The target is a NIPSNAP domain-containing protein, or possibly a single domain of it. The site considered here is a helical surface beside a set of strands, where nonpolar side chains sit among several arginines.

Target sequence: MFYEIRTYRLKNGAIPAYLKVVEDEGIEIQKSHLGELVGYFFSEIGPINEIVHIWAFSSLDDRAERRARLMADPRWLSFLPKIRDLIEVAENKIMKPARFSPLM

The binder is a nanobody of 118 residues, with three variable loops (CDR1, CDR2 and CDR3) on a conserved framework.

Starting sequence: EVQLVESGGGVVQPGGSLRLSCAASGFTVSTALMAWYRQAAGIERELIASIMRDGDTYYVDSVKGRFTISRDNSENTMYLQMNSLRAEDTGLYYCARIDVSGDPKLYWGQGTLVTVSS

Folding the sequences together gives this model.
């Protein structure tokens, strides 16, 4: 399994608006195309205004195919502008689990 | 360096036609994922039509059969042909390029105003 960790720094105070739009309009579309959603988090302490969400894929080819389907979905194209204005910085990492990780 | 410039908006009677143009620079329109969005007063931008790298098109139900999205490679320009215009088509029309090579980025033009009124 490969894990993609996506980290967003949002505009100041934007977490409630971001989460509402994602919950109402985005997350089911993402889940229908991407791999398994592992977790979706927002900052409680530390750097404020931060979102982290994590997805599992069987391979990098699987990820590429699933992302291509997502980008071809007009519902996703309709949703994207609603969150892009809230995001200042987006980062991602592709990681493999260690042998002792509970997630494999 | 990606730039998009819309043109062709104006005032038109219900039932009329307009063709919007989106002149592009900094990328090649023929292989790009591009779309038209519309913003009516007091409403967020909404997807109207999109065109895929392979040329497949999509239209929202409210414009399907009336609007046609297309590209002209020799002019590096995307078009939106709008026929049978209605009052609810009034709004600011934006072309967008959606870059999917990494994290998706949206590149916008400045918008062109379409007013449908009697």
């Amino acid at each position: 399994m490969f894990y993609e960790i996506r980290t967003y720094r949002l505009k100041n105070g934007a977490i409630p608006a971001y989460l509402k739009v994602v919950e109402d309009e985005g997350i089911e579309i993402q889940k229908s195309h991407l791999g398994e959603l592992v977790g979706y988090f927002f900052s409680e302490i530390g750097p404020i205004n931060e979102i982290v969400h994590i997805w599992a894929f069987s391979s990098l080819d699987d990820r590429a195919e699933r992302r291509a389907r997502l980008m071809a979905d007009p519902r996703w194209l309709s949703f994207l502008p609603k969150i892009r204005d809230l995001i200042e910085v987006a980062e991602n990492k592709i990681m493999k689990p260690a042998r002792f990780s509970p997630l494999m | 360096e990606v730039q998009l410039v819309e043109s062709g908006g104006g005032v038109v009677q219900p039932g009329g036609s307009l063709r919007l143009s989106c002149a592009a620079s900094g990328f090649t329109v023929s292989t790009a994922l591009m779309a038209w969005y519309r913003q009516a007063a007091g409403i967020e931008r909404e997807l109207i039509a999109s065109i895929m790298r392979d040329g497949d098109t999509y239209y929202v139900d409210s414009v399907k059969g009336r609007f046609t999205i297309s590209r002209d490679n020799s002019e590096n320009t995307m078009y939106l042909q709008m026929n049978s215009l209605r009052a609810e088509d009034t709004g600011l029309y934006y072309c967008a390029r959606i870059d999917v090579s990494g994290d998706p980025k949206l590149y916008w033009g400045q918008g062109t105003l379409v007013t449908v009124s009697s």

All structures and outcomes below are computed predictions, and none comes from a binding experiment. Residues are numbered sequentially along each chain, not by an antibody scheme.

At the start, binder framework residues Y37, L47 and W108 cover target P74, L77, S78 and P81, with Y37 hydrogen bonding to the L77 backbone. CDR2 meets target A72 and P74, while CDR3 reaches across the helical surface to target R6. Each new design is made from the best design so far and compared with it.

## Design 1: D103→Y

The CDR3 replacement D103→Y scores below the starting design. The aspartate forms a salt bridge with target R6, whereas the tyrosine version cannot be placed on the target with confidence. The lost charge or the bulky ring could be responsible, and without a reliable structure the cause stays open.

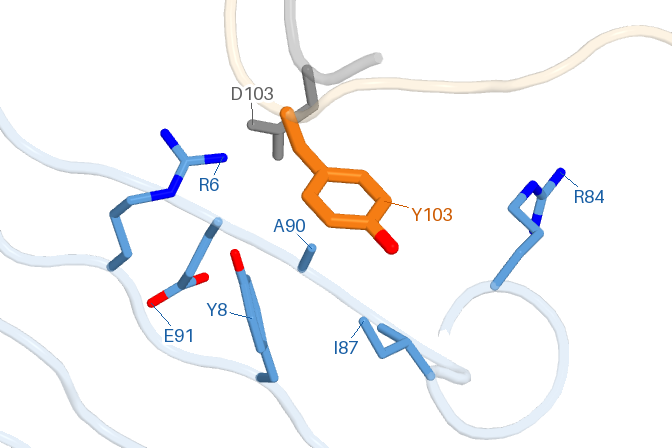
D103→Y near target R6, Y8 and R84, with the old side chain in gray, the new one in orange and target residues in blue. In every panel, a dashed line is a polar contact in that particular model; the text counts only contacts that most of the models share.

## Design 2: G102→Y

With G102→Y, also in CDR3, the design scores about level with the start. Glycine only grazes target R67. Tyrosine lies against target R63 and N92 and makes a backbone hydrogen bond to target R6, but binder D103 loses its salt bridge to that arginine. The gains and the loss may cancel, and the replacement is not kept.

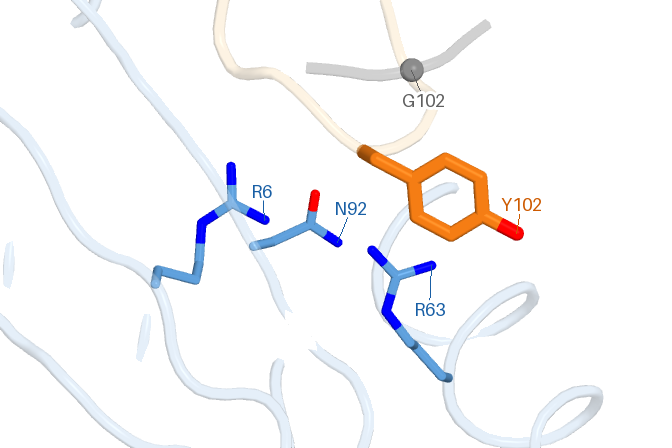
G102→Y with target R6, R63 and N92.

## Design 3: S50→T

S50→T in CDR2 scores below the starting design. Serine sits just within reach of target L77, and with threonine no dependable binding arrangement emerges. Threonine adds only a methyl group, so this position may have little room to spare.

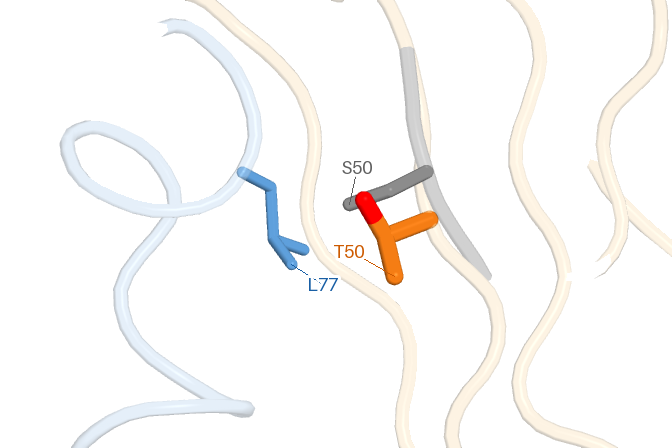
S50→T beside target L77.

## Design 4: D56→R + I98→L

Together, D56→R + I98→L score above the start. Position 56 in CDR2 has no lasting target contact with either side chain, and position 98 in CDR3 rests on target L77 both before and after. Elsewhere, binder Y37 gains packing against target L77 and binder P104 against target A90, while binder V100 leaves target M71.

Leucine branches farther from the backbone than isoleucine, which may let its neighbors settle differently, but neither replacement is tested alone. Both are carried forward.

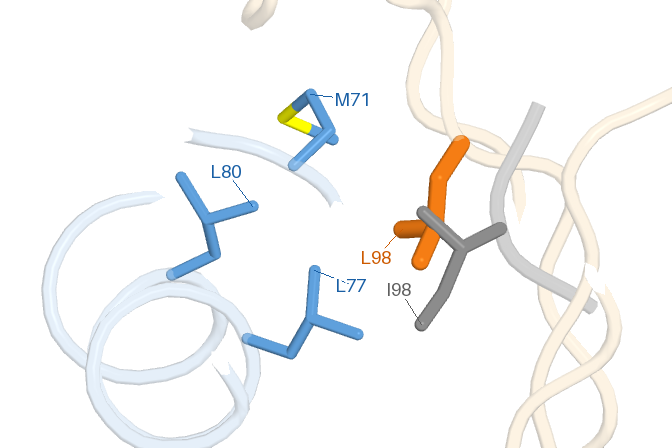
I98→L among target M71, L77 and L80.

## Design 5: L33→V

L33→V in CDR1 scores far above the best design so far. Both side chains touch target M71, so the new contacts arise elsewhere: binder M52 reaches target M71, binder L98 extends to target L80, and binder D99 forms a salt bridge with target R67. The shorter valine plausibly keeps the nonpolar contact while letting the other loops come closer. It is carried forward with R56 and L98.

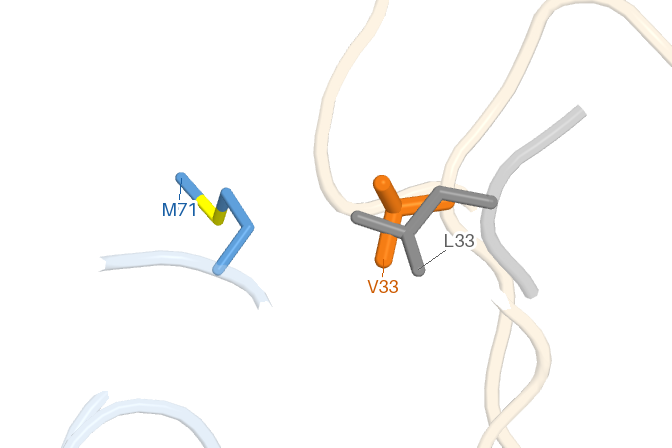
L33→V next to target M71.

## Design 6: Y58→F + L98→G

The pair Y58→F + L98→G scores far below the best design so far. Beforehand, Y58 in CDR2 lies on target P74, and binder L98 spans target L77 and L80. Afterward, the binder's placement is uncertain. Glycine removes a nonpolar side chain and loosens the backbone, a likely cost, though its share cannot be separated from that of F58.

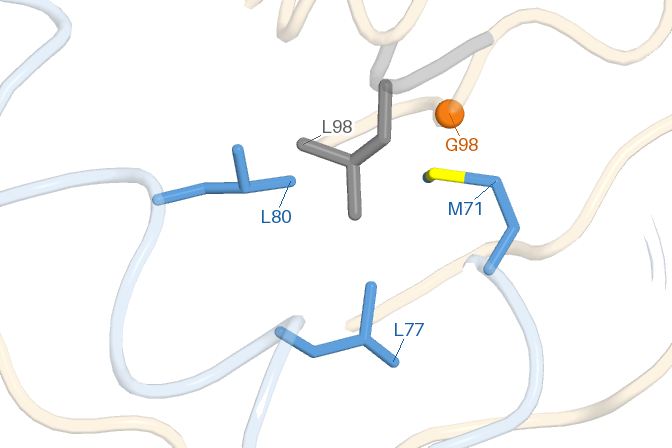
L98→G with target M71, L77 and L80.

## Design 7: Y58→V + P104→L

Combining Y58→V + P104→L gives a design that scores below the best so far. Binder V58 touches target A72 and L77 as well as P74. In CDR3, proline lies along target strand residues A90, E91 and N92, while leucine keeps only A90 and adds a backbone hydrogen bond to target R84.

The binder shifts, and its Y37 and R45 lose their packing on target L77 and P81, respectively. The new contacts apparently do not make up for the disturbed fit.

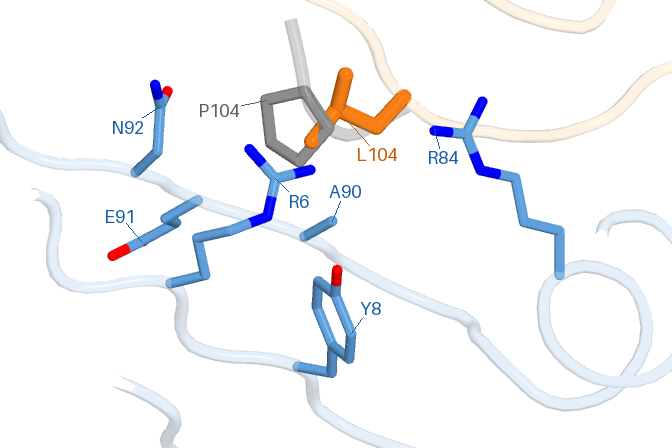
P104→L near target R84, A90, E91 and N92.

## Design 8: S50→F + Y58→M

S50→F + Y58→M, both in CDR2, score far below the best design so far. Serine skims target L77 and tyrosine rests on target P74, but the altered binder yields no trustworthy complex. A large ring at position 50 may crowd the interface, consistent with the threonine result, although losing the ring at 58 could also matter.

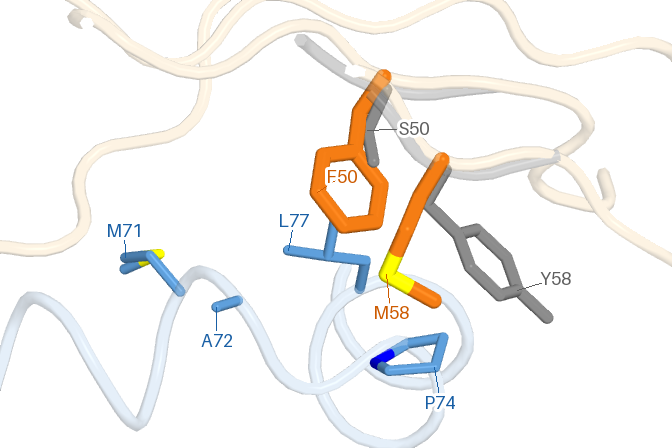
S50→F + Y58→M laid onto the earlier design's pose, with target M71, A72, P74 and L77.

## Design 9: P104→L

On its own, P104→L scores far below the best design so far. Leucine leaves target A90, E91 and N92 for target R6 and Y8. Binder L98 and V100 take over from V33 on target M71, and binder R45 comes off target P81.

Proline restricts the backbone, so it may hold CDR3 in a shape that suits the strand. The same replacement costs less alongside V58 in design 7, a sign that its effect depends on the rest of the binder.

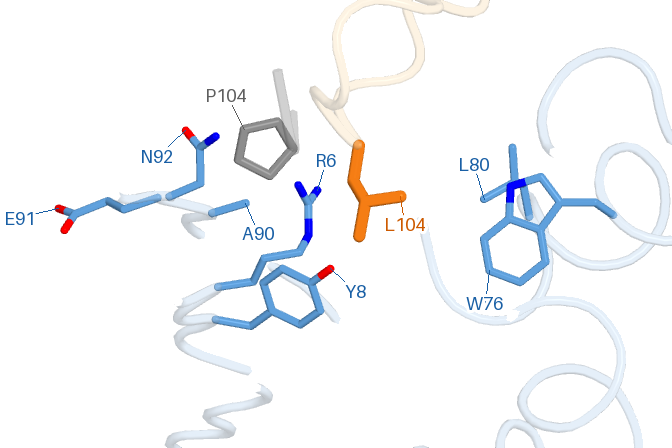
P104→L with target R6, Y8, A90, E91 and N92.

## Design 10: V33→L + L106→F

With V33→L + L106→F, the design scores far below the best so far. The restored leucine at 33 only brushes target M71 and L77. In CDR3, F106 spreads from target L80 onto P81 and R84, the binder shifts, and its Y37 and R45 lose packing on the helical surface. Undoing the favorable valine probably explains part of the drop, but the larger ring may contribute.

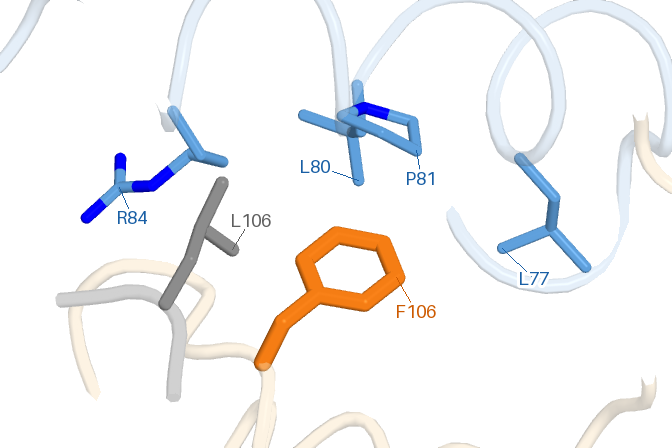
L106→F among target L77, L80, P81 and R84.

## Design 11: Y58→F

Y58→F alone scores below the best design so far. Either ring sits against target P74, and the only chemical difference is tyrosine's hydroxyl group. The contacts do not explain why removing it matters.

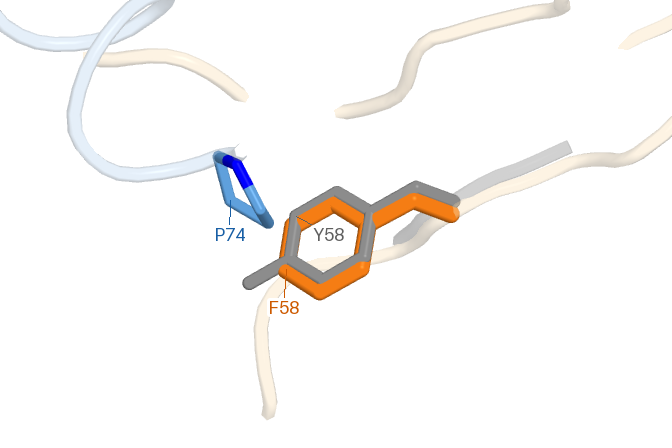
Y58→F beside target P74.

## Design 12: Y58→N + D103→E

The design carrying Y58→N + D103→E scores below the best so far. Asparagine makes only glancing contact with target A72 and P74. Binder D103 has no stable partner at this stage, and the longer glutamate scarcely reaches target R6. Aromatic rings pack well against proline, so losing that pairing is a plausible cause, though it is not isolated here.

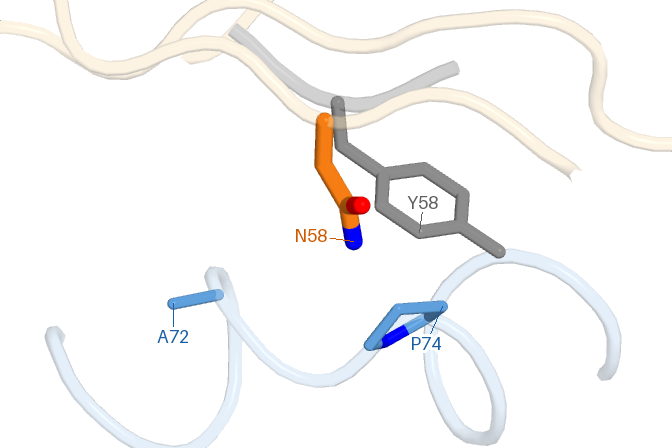
Y58→N with target A72 and P74.

## Design 13: L98→V + P104→G

L98→V + P104→G score far below the best design so far. The leucine and proline connect CDR3 to target L77 and L80 and to the strand from A90 to N92. With both side chains cut back, the prediction gives no clear placement, perhaps because the loop loses support on helix and strand at once.

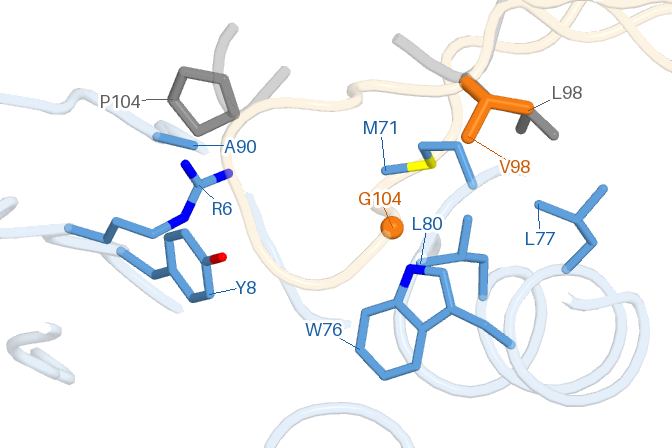
L98→V + P104→G laid onto the earlier design's pose, near target M71, L77, L80 and A90.

## Design 14: Y58→F + G102→N

Pairing Y58→F + G102→N scores below the best design so far. Binder F58 stays on target P74, and asparagine, like glycine, hardly touches target N92. Binder S101 gains a backbone hydrogen bond to target R63. The result resembles that of F58 alone, suggesting that this bond offers little compensation.

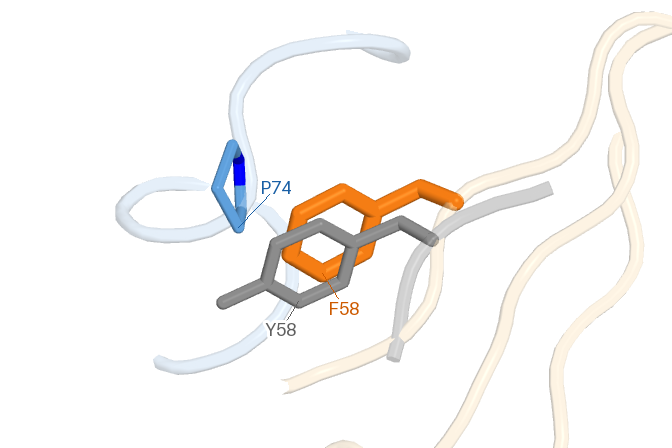
Y58→F next to target P74.

## Design 15: P104→G

The single replacement P104→G scores below the best design so far. Packing along target A90, E91 and N92 gives way to a faint contact with target R6, and binder L98 loses target L80. That change several residues away supports the idea that proline organizes the loop as well as touching the target.

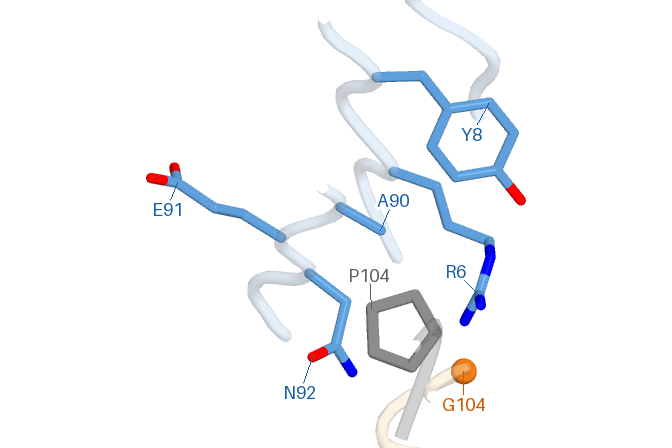
P104→G near target R6, A90, E91 and N92.

## Design 16: G102→D + P104→N

With G102→D + P104→N, the design scores below the best so far. Binder D102 forms a salt bridge with target R6, and binder D103 with target R6 and R67. The new asparagine hydrogen bonds to target R6, Y8 and R84, but keeps only A90 of proline's partners.

Meanwhile, binder V33 leaves target M71 and binder R45 leaves target P81. Polar groups must give up water to pair with each other, which may be why the added bonds fail to repay the lost packing.

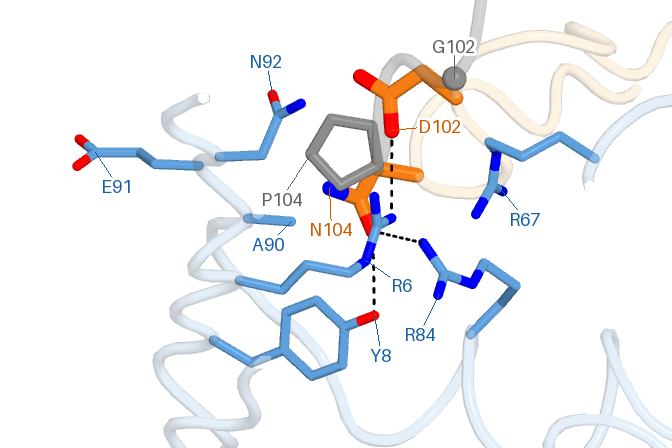
G102→D + P104→N with target R6, Y8, R67, R84 and A90.

## Design 17: L106→I

L106→I scores below the best design so far. Isoleucine keeps target L80 and adds P81 and R84, yet binder R45 loses target P81 and binder V33 loses target M71. Like phenylalanine here, it may compete for surface that the framework otherwise covers.

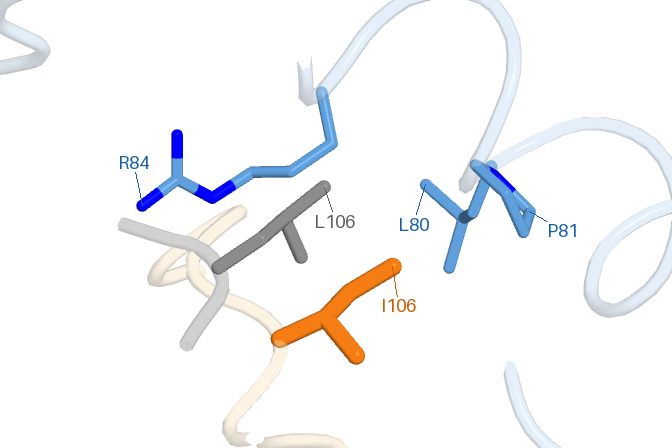
L106→I beside target L80, P81 and R84.

## Design 18: L98→V + G102→D

The combination L98→V + G102→D scores far below the best design so far. Valine holds target L77 but loses L80. Aspartate forms salt bridges with target R63 and R67 and hydrogen bonds with R6 and N92, but also approaches the like charge of target E4. The binder shifts, and its V33, Y37 and R45 all lose packing. Repulsion and a poorer nonpolar fit may both contribute.

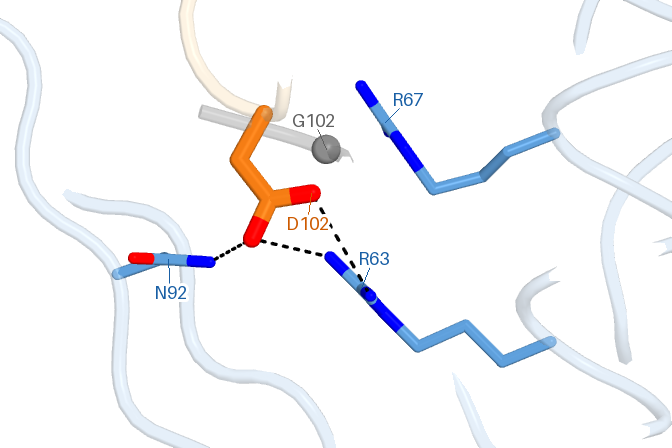
G102→D with target R63, R67 and N92.

## Design 19: L98→V + S101→R

L98→V + S101→R score below the best design so far. Where leucine lies firmly on target L77 and L80, valine only skims them and M71. Binder S101 has no consistent partner, and arginine there merely grazes target R63, another positive residue. The shorter reach at 98 is a likely cost, though valine is never tested alone.

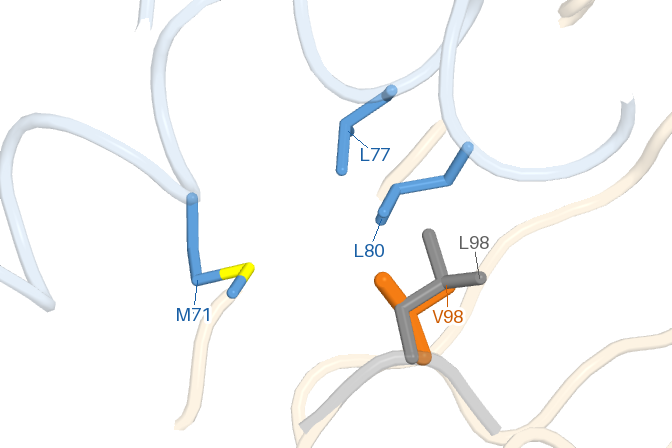
L98→V among target M71, L77 and L80.

## What this target wants from a binder

The best design overall is design 5, which carries L33→V + D56→R + I98→L. It scores far above the start, and its predicted interface is moderately confident.

Final sequence: EVQLVESGGGVVQPGGSLRLSCAASGFTVSTAVMAWYRQAAGIERELIASIMRDGRTYYVDSVKGRFTISRDNSENTMYLQMNSLRAEDTGLYYCARLDVSGDPKLYWGQGTLVTVSS

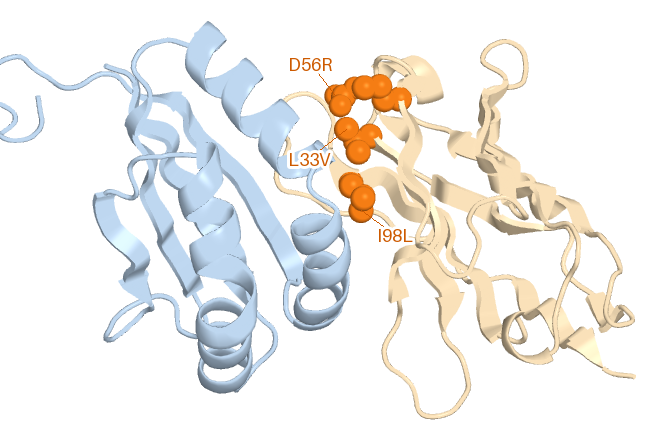
The final complex, with the target in pale blue, the binder in pale orange and the side chains that differ from the start as orange spheres.

The predictions favor close nonpolar packing across target M71, P74, L77, L80 and P81. The binder's framework supplies much of it through Y37, L47, R45 and W108. In the loops, they favor a compact valine at 33, which shares target M71 with binder M52, a tyrosine at 58 against target P74, and a proline at 104 along the target's strand. Leucine is preferred at 106 and appears to suit 98, although the evidence at 98 comes only from paired replacements. Salt bridges from binder D99 to target R67 and binder E44 to target K82 accompany this packing, but neither they nor the framework positions are tested directly.

The predictions argue against enlarging binder S50, shortening L98, or replacing Y58 or P104. They also give no reward for extra hydrogen bonds and salt bridges from binder positions 101 to 104, particularly when these come at the expense of packing on the helical surface.